# Reshaping a minibinder for a Stage 0 sporulation protein A homolog

A proline sits in a surface loop of the Stage 0 sporulation protein A homolog from Eubacteriales, between a lysine and a phenylalanine. Its rigid ring lies near a helix bearing methionines and other oily side chains, with charged residues around the edges. This surface is the target of a 94-residue minibinder.

Target sequence: MALIIITDDEPMNLRMTEFLLCKNGYDNIIKARSGEECLSFAPEADLILMDVMMPSMDGLQTFHRLRETGLDTPVVFLTSSEDEETLTEIEATGSDMVSKPFSPEELIASVRKALGEE

Starting binder sequence: SSFSLSPDEQEDLLFTILQYLSIAREFAKKGYSLDKLRAKFARLLREVNGLSDDQIRYVLDKVAGFNIDSEASFEELMQSPEFKDFIDELEKRQ

Structure prediction before any mutation:
């Protein structure tokens, strides 16, 4: 069973995303409330769902630190940002992005793709 | 026009609403306009949740007053009197 980290500073967002994943058969989940927590769990994870807009260490900073540690864990960014600079930075990572608000199908399709389960 | 929403359809609708509320709260804190967000929300209500124009108008009118306990689980929100009343009123519209 794939281990998925959900990273978001808002507890309701973590619970919503967890509910959707569990409903679709992804029930091995770690909820991280900060980029720092995400990094501490990352060595064990098969996929990271990464909110971009977080205080202190945002999702892009977290991603760059993840790669600096040598981990190639797939990342899917979850973003409500329409800022062109932010969107360009996400694209430059080579990771998939899902724009919030999203449908259940959009999220699950990205998860399957990132896990190689197409 | 809508008929009774199945439990799965109610779950999907609550999911769409909670996403909107979470983002709207963040945008309000930052002083961002909600216009584009409300348009995206309306499109999801139509395309994903299958709501009619009258139902979408009802949701858009009521969503700001929807009182979400931030500590409640998704399942607890699904069973809440407030959400059940909201669904009952929504189903009366065509």
């Amino acid at each position: 069973m794939a281990l998925i980290i959900i990273t978001d500073d808002e507890p309701m967002n973590l619970r919503m995303t967890e509910f959707l994943l569990c409903k679709n058969g992804y029930d091995n989940i770690i909820k991280a409330r900060s980029g720092e927590e995400c990094l501490s769990f990352a060595p064990e994870a098969d996929l990271i769902l990464m909110d971009v807009m977080m205080p202190s260490m945002d999702g892009l900073q977290t991603f760059h630190r993840l790669r600096e540690t040598g981990l190639d864990t797939p990342v899917v960014f979850l973003t409500s940002s329409e800022d062109e600079e932010t969107l360009t930075e996400i694209e430059a990572t080579g990771s998939d992005m899902v724009s919030k608000p999203f449908s259940p199908e959009e999220l699950i399709a990205s998860v399957r793709k990132a896990l190689g389960e197409e | 026009s809508s008929f009774s929403l199945s439990p799965d359809e109610q779950e999907d609708l609550l999911f769409t609403i909670l996403q909107y509320l979470s983002i709207a709260r963040e945008f309000a804190k930052k002083g961002y306009s909600l216009d584009k967000l409300r348009a995206k929300f309306a499109r999801l209500l139509r395309e994903v949740n299958g709501l009619s124009d009258d139902q979408i108008r009802y949701v858009l009118d009521k969503v700001a007053g929807f009182n979400i306990d931030s500590e409640a689980s998704f399942e607890e929100l699904m069973q809440s009197p407030e959400f059940k009343d909201f669904i009952d009123e929504l189903e009366k519209r065509q």

All structures and binding effects here are computed predictions, and experiments might show something different.

The binder's first helix runs across the site, its second covers the target's Pro101, and a later loop and the fourth helix meet the target's Arg15 and Phe19. Each candidate makes changes to the current lead, the best binder so far, and is compared with it.

## Lys30→Ala/Ile68→Leu

Under Lys30→Ala/Ile68→Leu, the binder's predicted affinity hardly moves. Lys30, in the first helix, rests against the target's Met53, and the short alanine gives up that contact. Loop position 68 only grazes the target's Met12 with either side chain. The lysine's contact appears dispensable, but the starting design remains the current lead.

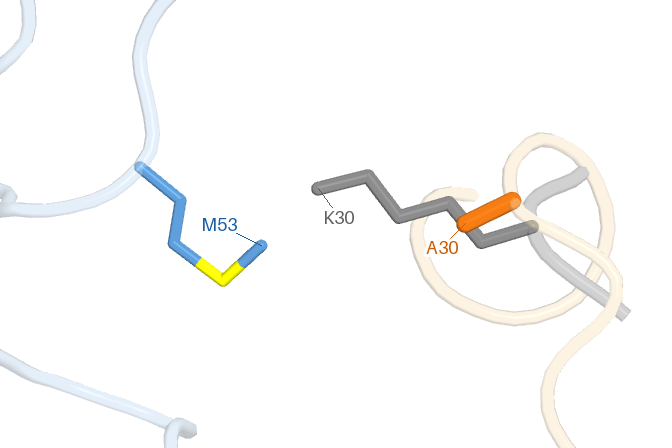
Lys30→Ala beside the target's Met53, with the old side chain in gray, the new one in orange and the target in blue. The close-ups each come from a single predicted structure, whose polar contacts are dashed; only those that persist from model to model count as bonds in the text.

## Gln19→Leu/Glu71→Gln

Gln19→Leu/Glu71→Gln is expected to weaken binding greatly. In the first helix, Gln19 lies against the target's Pro101 and Phe102 and hydrogen-bonds to the backbone of Phe102. Leucine keeps the packing but cannot make the bond, while loop position 71 stays at the fringe of the target's Arg15. Covering a polar backbone group without offering it a partner is a likely cost. Neither change is kept.

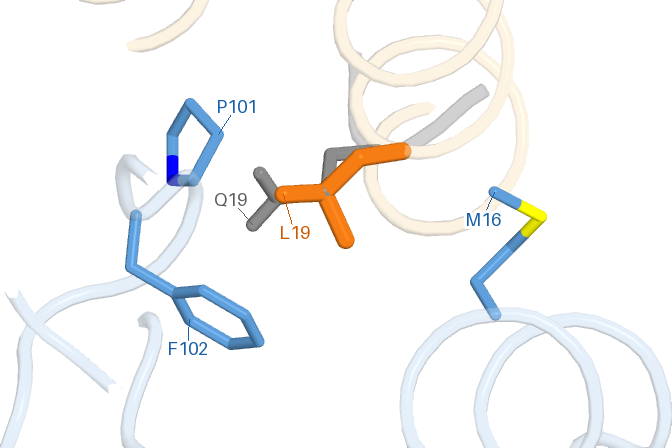
Gln19→Leu with the target's Met16, Pro101 and Phe102.

## Glu11→Asp/Phe74→Tyr

When Glu11→Asp/Phe74→Tyr is introduced into the current lead, modelled binding is essentially unchanged. Glu11, in the first helix, touches the target's Phe19 and forms a salt bridge with its Lys23, and the shorter aspartate scarcely reaches either. In the fourth helix, tyrosine keeps Phe74's contact with the target's Phe19 and adds its Met16. The effects may be small or may cancel, and the current lead stands.

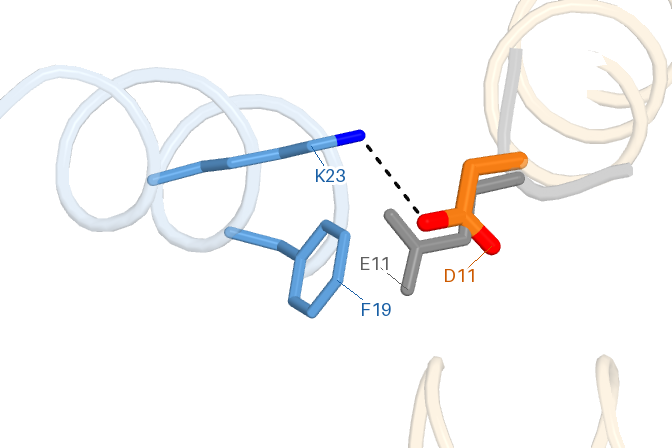
Glu11→Asp with the target's Phe19 and Lys23.

## Asp8→Gln/Phe74→Trp

Following Asp8→Gln/Phe74→Trp, the binder is predicted to hold the target about as strongly as before. Position 8, early in the first helix, only brushes the target's Lys23 in both versions. Tryptophan spans the target's Met16 and Phe19, as tyrosine does, suggesting that there is room for a larger ring but little reward. The pair is set aside.

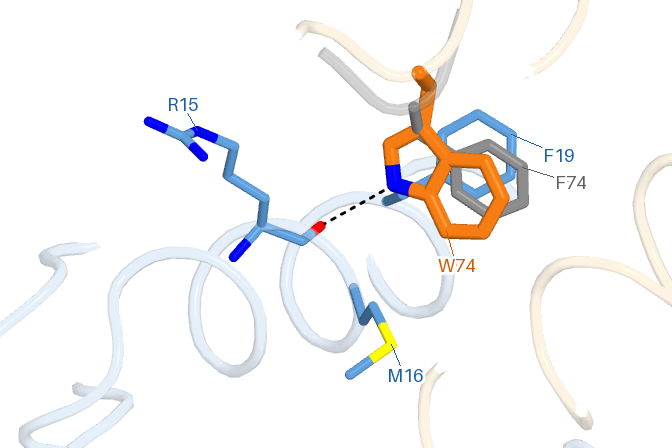
Phe74→Trp with the target's Arg15, Met16 and Phe19.

## Phe15→Ile/Arg25→Lys

According to the prediction, the Phe15→Ile/Arg25→Lys candidate binds better than the current lead. Both changes lie in the first helix. Phe15 contacts the target's Met16, Leu20, Phe102 and Pro104, whereas isoleucine here keeps only Met16. Lys25 forms a salt bridge with the target's Glu10, which arginine hardly reaches.

The gain could come from that charge pairing or from an easier fit of the compact isoleucine. Both changes are carried forward.

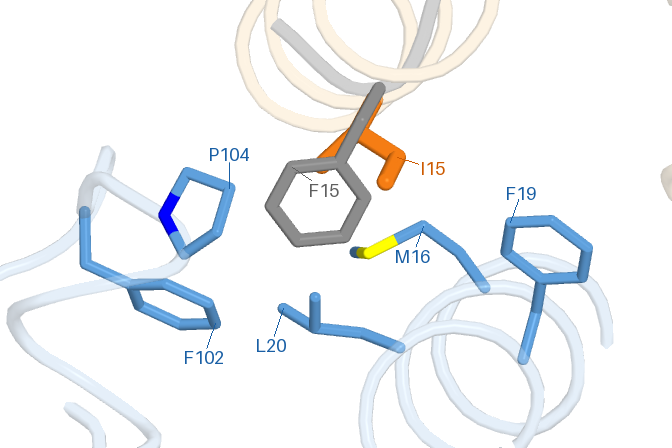
Phe15→Ile with the target's Met16, Phe19, Leu20, Phe102 and Pro104.

## Ser70→Ala/Glu71→Val

Under Ser70→Ala/Glu71→Val, computed affinity moves downward. The binder's loop loses the hydrogen bond from the backbone of position 70 to the target's Arg15, and Val71 merely skims the target's Met12. Fourth-helix contacts with the target's Met12 and Phe19 also disappear. Alanine has the same backbone atoms as serine, so the lost bond suggests that the loop has shifted. The candidate is dropped.

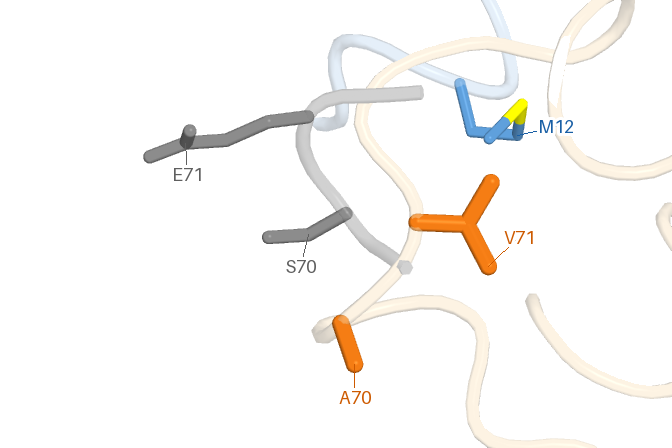
Ser70→Ala/Glu71→Val near the target's Met12, with the old binder laid onto the new pose.

## Lys40→Thr/Asp69→Glu

Lys40→Thr/Asp69→Glu is expected to leave binding about as it is. In the second helix, threonine retains Lys40's contact with the target's Pro101 but loses a hydrogen bond to its Ser99. In the loop, Glu69 brings negative charge close to the target's Glu10. Both look unfavorable, though water may soften such polar effects. The current lead is retained.

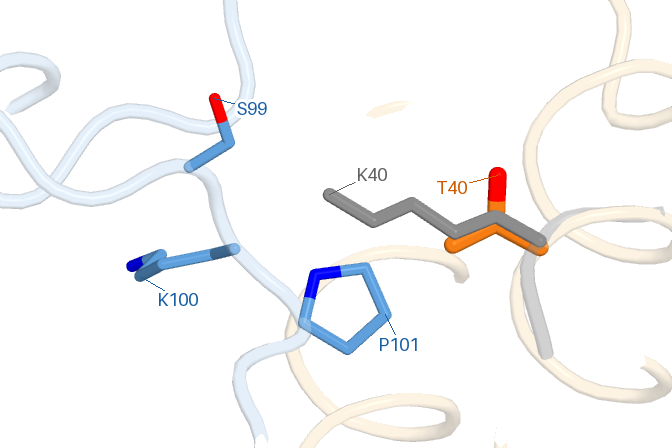
Lys40→Thr with the target's Ser99, Lys100 and Pro101.

## Ile15→Leu/Asn49→Phe

When Ile15→Leu/Asn49→Phe enters the current lead, predicted binding is weakened. Leucine reaches beyond the target's Met16 to its Phe19 and Leu20, while position 49, in the second helix, makes no lasting contact either way. Other contacts rearrange, and the losses include Lys25's salt bridge to the target's Glu10 and Ala72's backbone bond to its Arg15. Extra local packing may come at the expense of the wider fit. Isoleucine and asparagine stay.

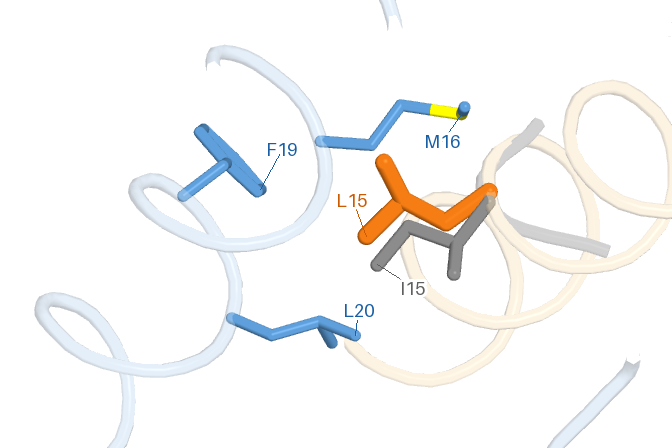
Ile15→Leu with the target's Met16, Phe19 and Leu20.

## Leu18→Trp/Phe74→Leu

Following Leu18→Trp/Phe74→Leu, the modelled binder holds the target more weakly. In the first helix, tryptophan keeps Leu18's contacts with the target's Met12 and Met16, adds its Glu10 and hydrogen-bonds to its Asn13. Leu74 touches the target's Met16 and Phe19, but the binder's Glu26 and Lys30 leave the target's Met53. The bulky tryptophan may displace the helix, or the ring at 74 may be missed. Neither change survives.

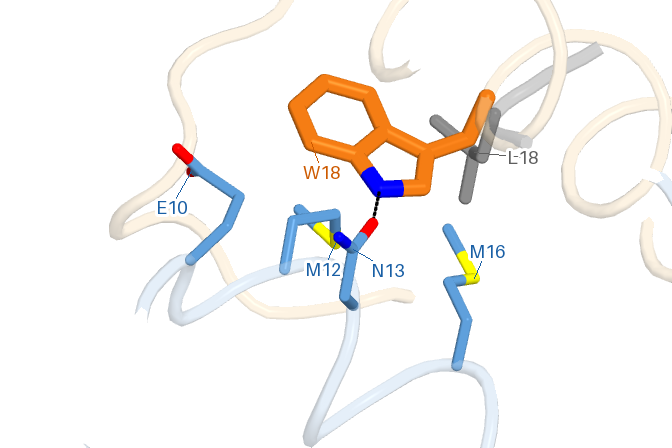
Leu18→Trp with the target's Glu10, Met12, Asn13 and Met16.

## Glu11→Tyr/Glu26→Arg

According to the prediction, the Glu11→Tyr/Glu26→Arg candidate binds much like the current lead. In the first helix, Arg26 trades a hydrogen bond with the target's Ser80 for salt bridges to its Asp9 and Asp51 and a bond to its Met53 backbone. However, arginine also approaches the target's positive Lys100, and Tyr11 gives up the salt bridge to its Lys23. Gains and losses plausibly balance, and the pair is not adopted.

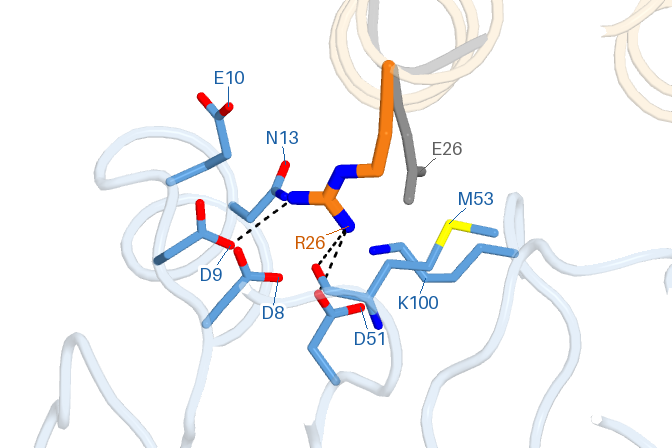
Glu26→Arg among target residues including Asp9, Asp51, Met53 and Lys100.

## Leu37→Met/Ser70→Thr

Under Leu37→Met/Ser70→Thr, expected affinity stays roughly level. The flexible methionine, in the second helix, settles against the target's Pro101, which leucine only grazes in the current lead. Threonine preserves the loop's backbone bond to the target's Arg15, so that bond does not require serine. The current lead stays in place.

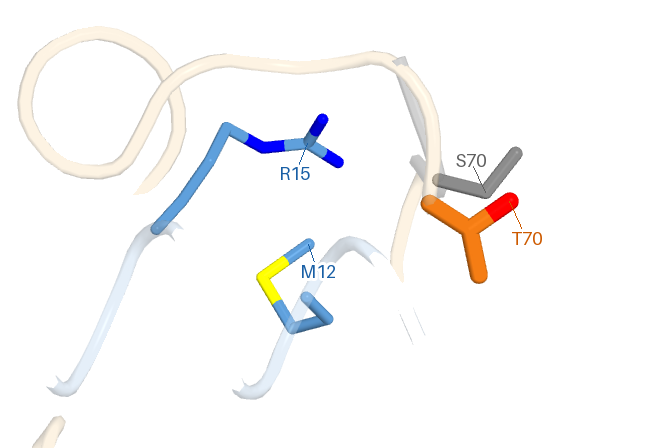
Ser70→Thr with the target's Met12 and Arg15.

## Glu11→Met/Leu44→Phe

Glu11→Met/Leu44→Phe is expected to make little difference to binding. Methionine still lies against the target's Phe19 but has no charge to pair with its Lys23. In the second helix, phenylalanine extends position 44's reach from the target's Pro101 to its Phe102 and Ser103. The broader coverage brings no net benefit in this pairing, which is left behind.

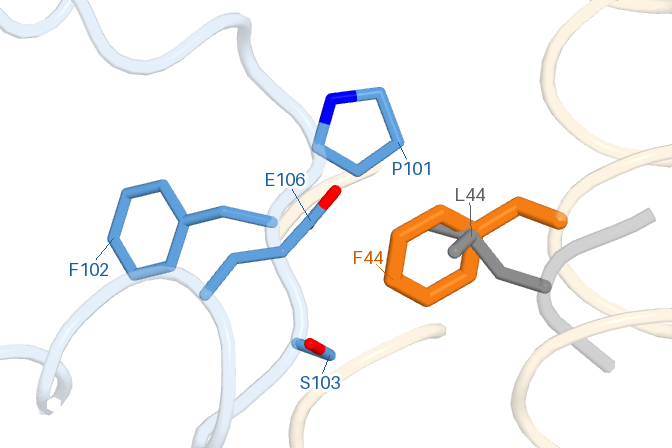
Leu44→Phe with the target's Pro101, Phe102, Ser103 and Glu106.

## Asp8→Ser/Ala42→Arg

When Asp8→Ser/Ala42→Arg is introduced, computed binding is improved. Serine hydrogen-bonds to the target's Lys23, which aspartate hardly engages despite its opposite charge. Arg42, in the second helix, has no stable contact with the target, just like the alanine it replaces. The new bond is the visible explanation, although arginine could help indirectly through the binder's fold or charge. This candidate becomes the current lead.

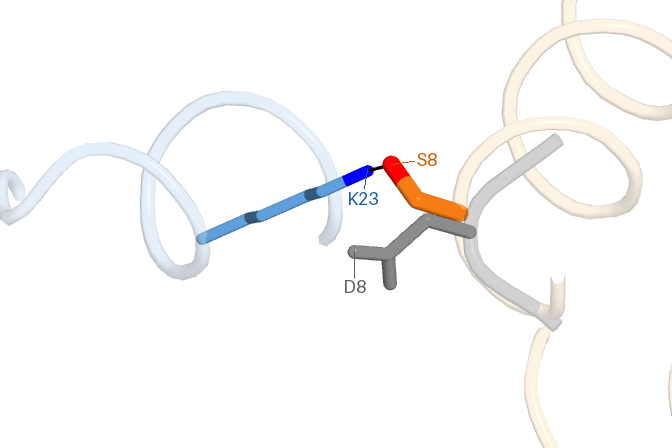
Asp8→Ser with the target's Lys23.

## Ile15→Phe/Phe74→Ala

Following Ile15→Phe/Phe74→Ala, the binder is predicted to bind far more weakly. Ile15 sits against the target's Met16 and Leu20 in the current lead, while the restored phenylalanine meets its Phe19 instead. Alanine loses Phe74's hold on the target's Met16 and Phe19 altogether. Uncovering this oily patch probably explains the drop, though the share of each change is unknown. Both are discarded.

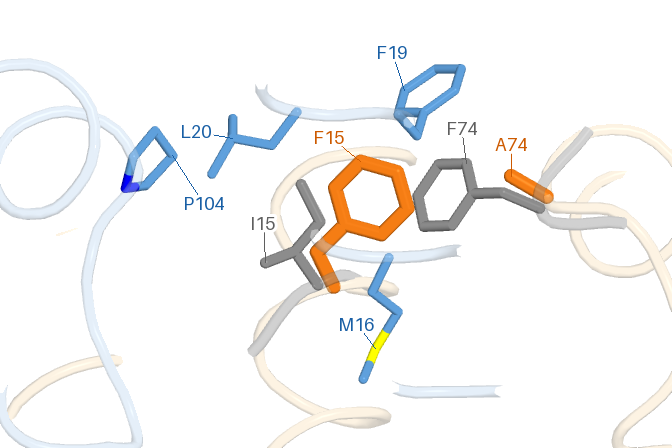
Ile15→Phe/Phe74→Ala with the target's Met16, Phe19, Leu20 and Pro104.

## Gln19→Leu/Leu44→Met

According to the prediction, the Gln19→Leu/Leu44→Met candidate binds far worse than the current lead. Leu19 again forfeits the bond to the target's Phe102 backbone, and this time loses its Pro101 too, even as Met44 spreads along that target loop. The same large drop with a different companion change points toward glutamine's amide as the missing ingredient. The current lead is unchanged.

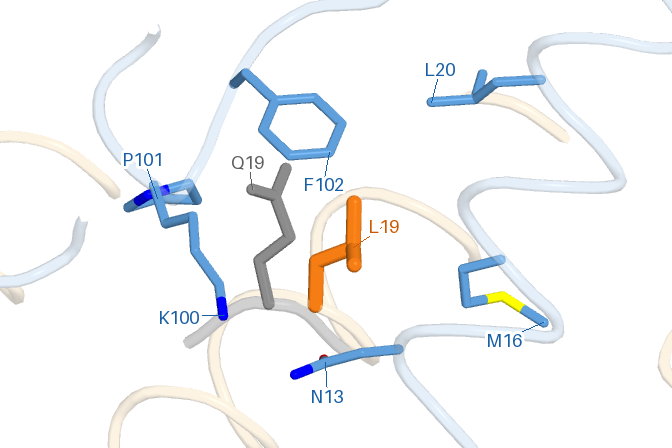
Gln19→Leu among target residues including Met16, Pro101 and Phe102.

## Phe27→Ile/Ser73→Asn

Under Phe27→Ile/Ser73→Asn, modelled affinity falls. Phe27, late in the first helix, leans on the target's Met53 and Ser80, and isoleucine holds neither. The binder's Glu26 and Lys30 also lose that methionine, while loop position 73 remains marginal to the target's Arg15. The ring's reach probably helps seat this end of the helix, and the candidate goes no further.

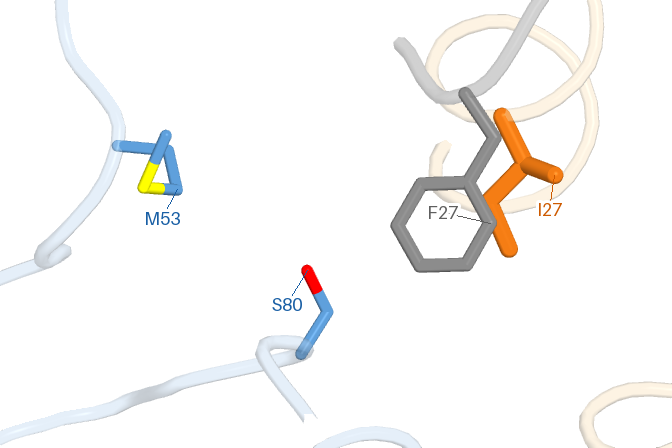
Phe27→Ile with the target's Met53 and Ser80.

## Thr16→Leu/Ser70→Pro

Thr16→Leu/Ser70→Pro is expected to improve binding. Leu16, in the first helix, lightly brushes the target's Phe102 and Ser103, where threonine makes no lasting contact. Pro70 keeps the backbone bond to the target's Arg15, and the binder's Asp12 and Ile15 gain contact with the target's Pro104.

Leucine favors helices more than threonine does, and proline stiffens loops, so either might steady the bound shape. Both join the current lead.

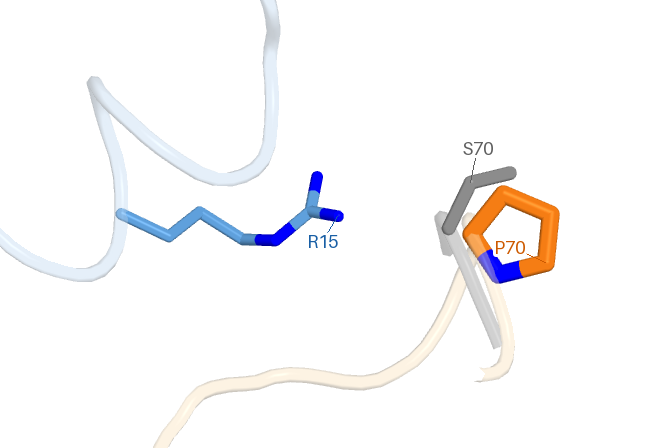
Ser70→Pro with the target's Arg15.

## Ile23→Thr/Lys36→Phe

When Ile23→Thr/Lys36→Phe is introduced, predicted binding is sharply weakened. Ile23, in the first helix, nestles among the target's Ser80, Lys100 and Pro101, a surface the smaller, polar threonine scarcely reaches. In the second helix, phenylalanine largely loses Lys36's contact with the target's Glu82 and removes a complementary charge. Ile15 also slips off the target's Met16 and Pro104, suggesting a wider disturbance. Neither change is kept.

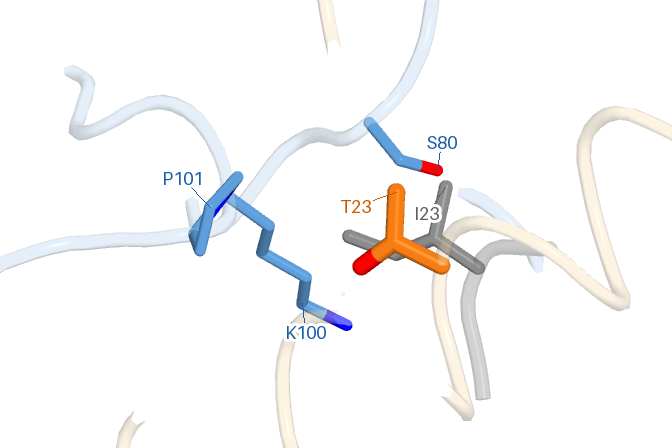
Ile23→Thr with the target's Ser80, Lys100 and Pro101.

## The resulting design

The best design carries Asp8→Ser/Phe15→Ile/Thr16→Leu/Arg25→Lys/Ala42→Arg/Ser70→Pro and is predicted to bind far better than the starting binder.

Final binder sequence: SSFSLSPSEQEDLLILILQYLSIAKEFAKKGYSLDKLRAKFRRLLREVNGLSDDQIRYVLDKVAGFNIDPEASFEELMQSPEFKDFIDELEKRQ

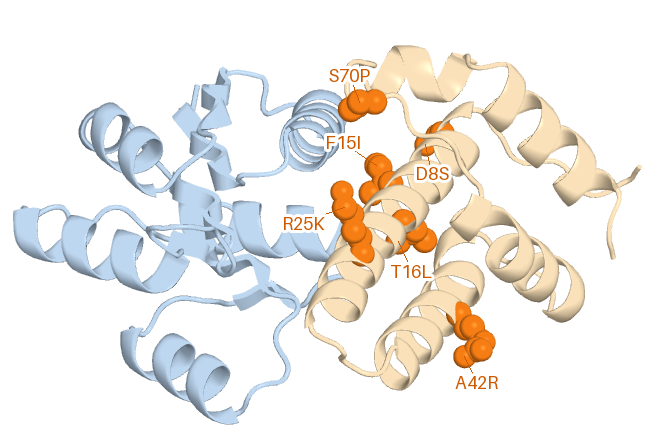
The final complex, with the target in pale blue, the binder in pale orange and side chains that differ from the start as orange spheres.

## What this target wants from a binder

Because the changes come in pairs, preferences at single positions are inferences. The predictions most clearly favor glutamine at binder position 19, bonded to the target's Phe102 backbone. Around it they favor well-fitted hydrophobic side chains: Ile15 and Leu18 against the target's Met16, Ile23 beside its Pro101, Phe27 at its Ser80, and an aromatic ring at 74 over its Phe19.

At the rim, they favor the binder's Ser8 bonded to the target's Lys23 and a loop that presents its backbone to the target's Arg15, as it does with Pro70. The binder's Leu16, Lys25 and Arg42 accompany predicted gains, though none makes firm target contact in the final complex. Binder positions 11, 26, 30, 37, 40 and 44 appear more tolerant.

The predictions argue against leucine at binder position 19, a small polar residue at 23 combined with loss of Lys36, and removal of the rings at 27 or 74. They also give little reason to add bulk simply to touch more of the target, and favor side chains that fit while leaving the backbone hydrogen bonds and neighboring packing intact.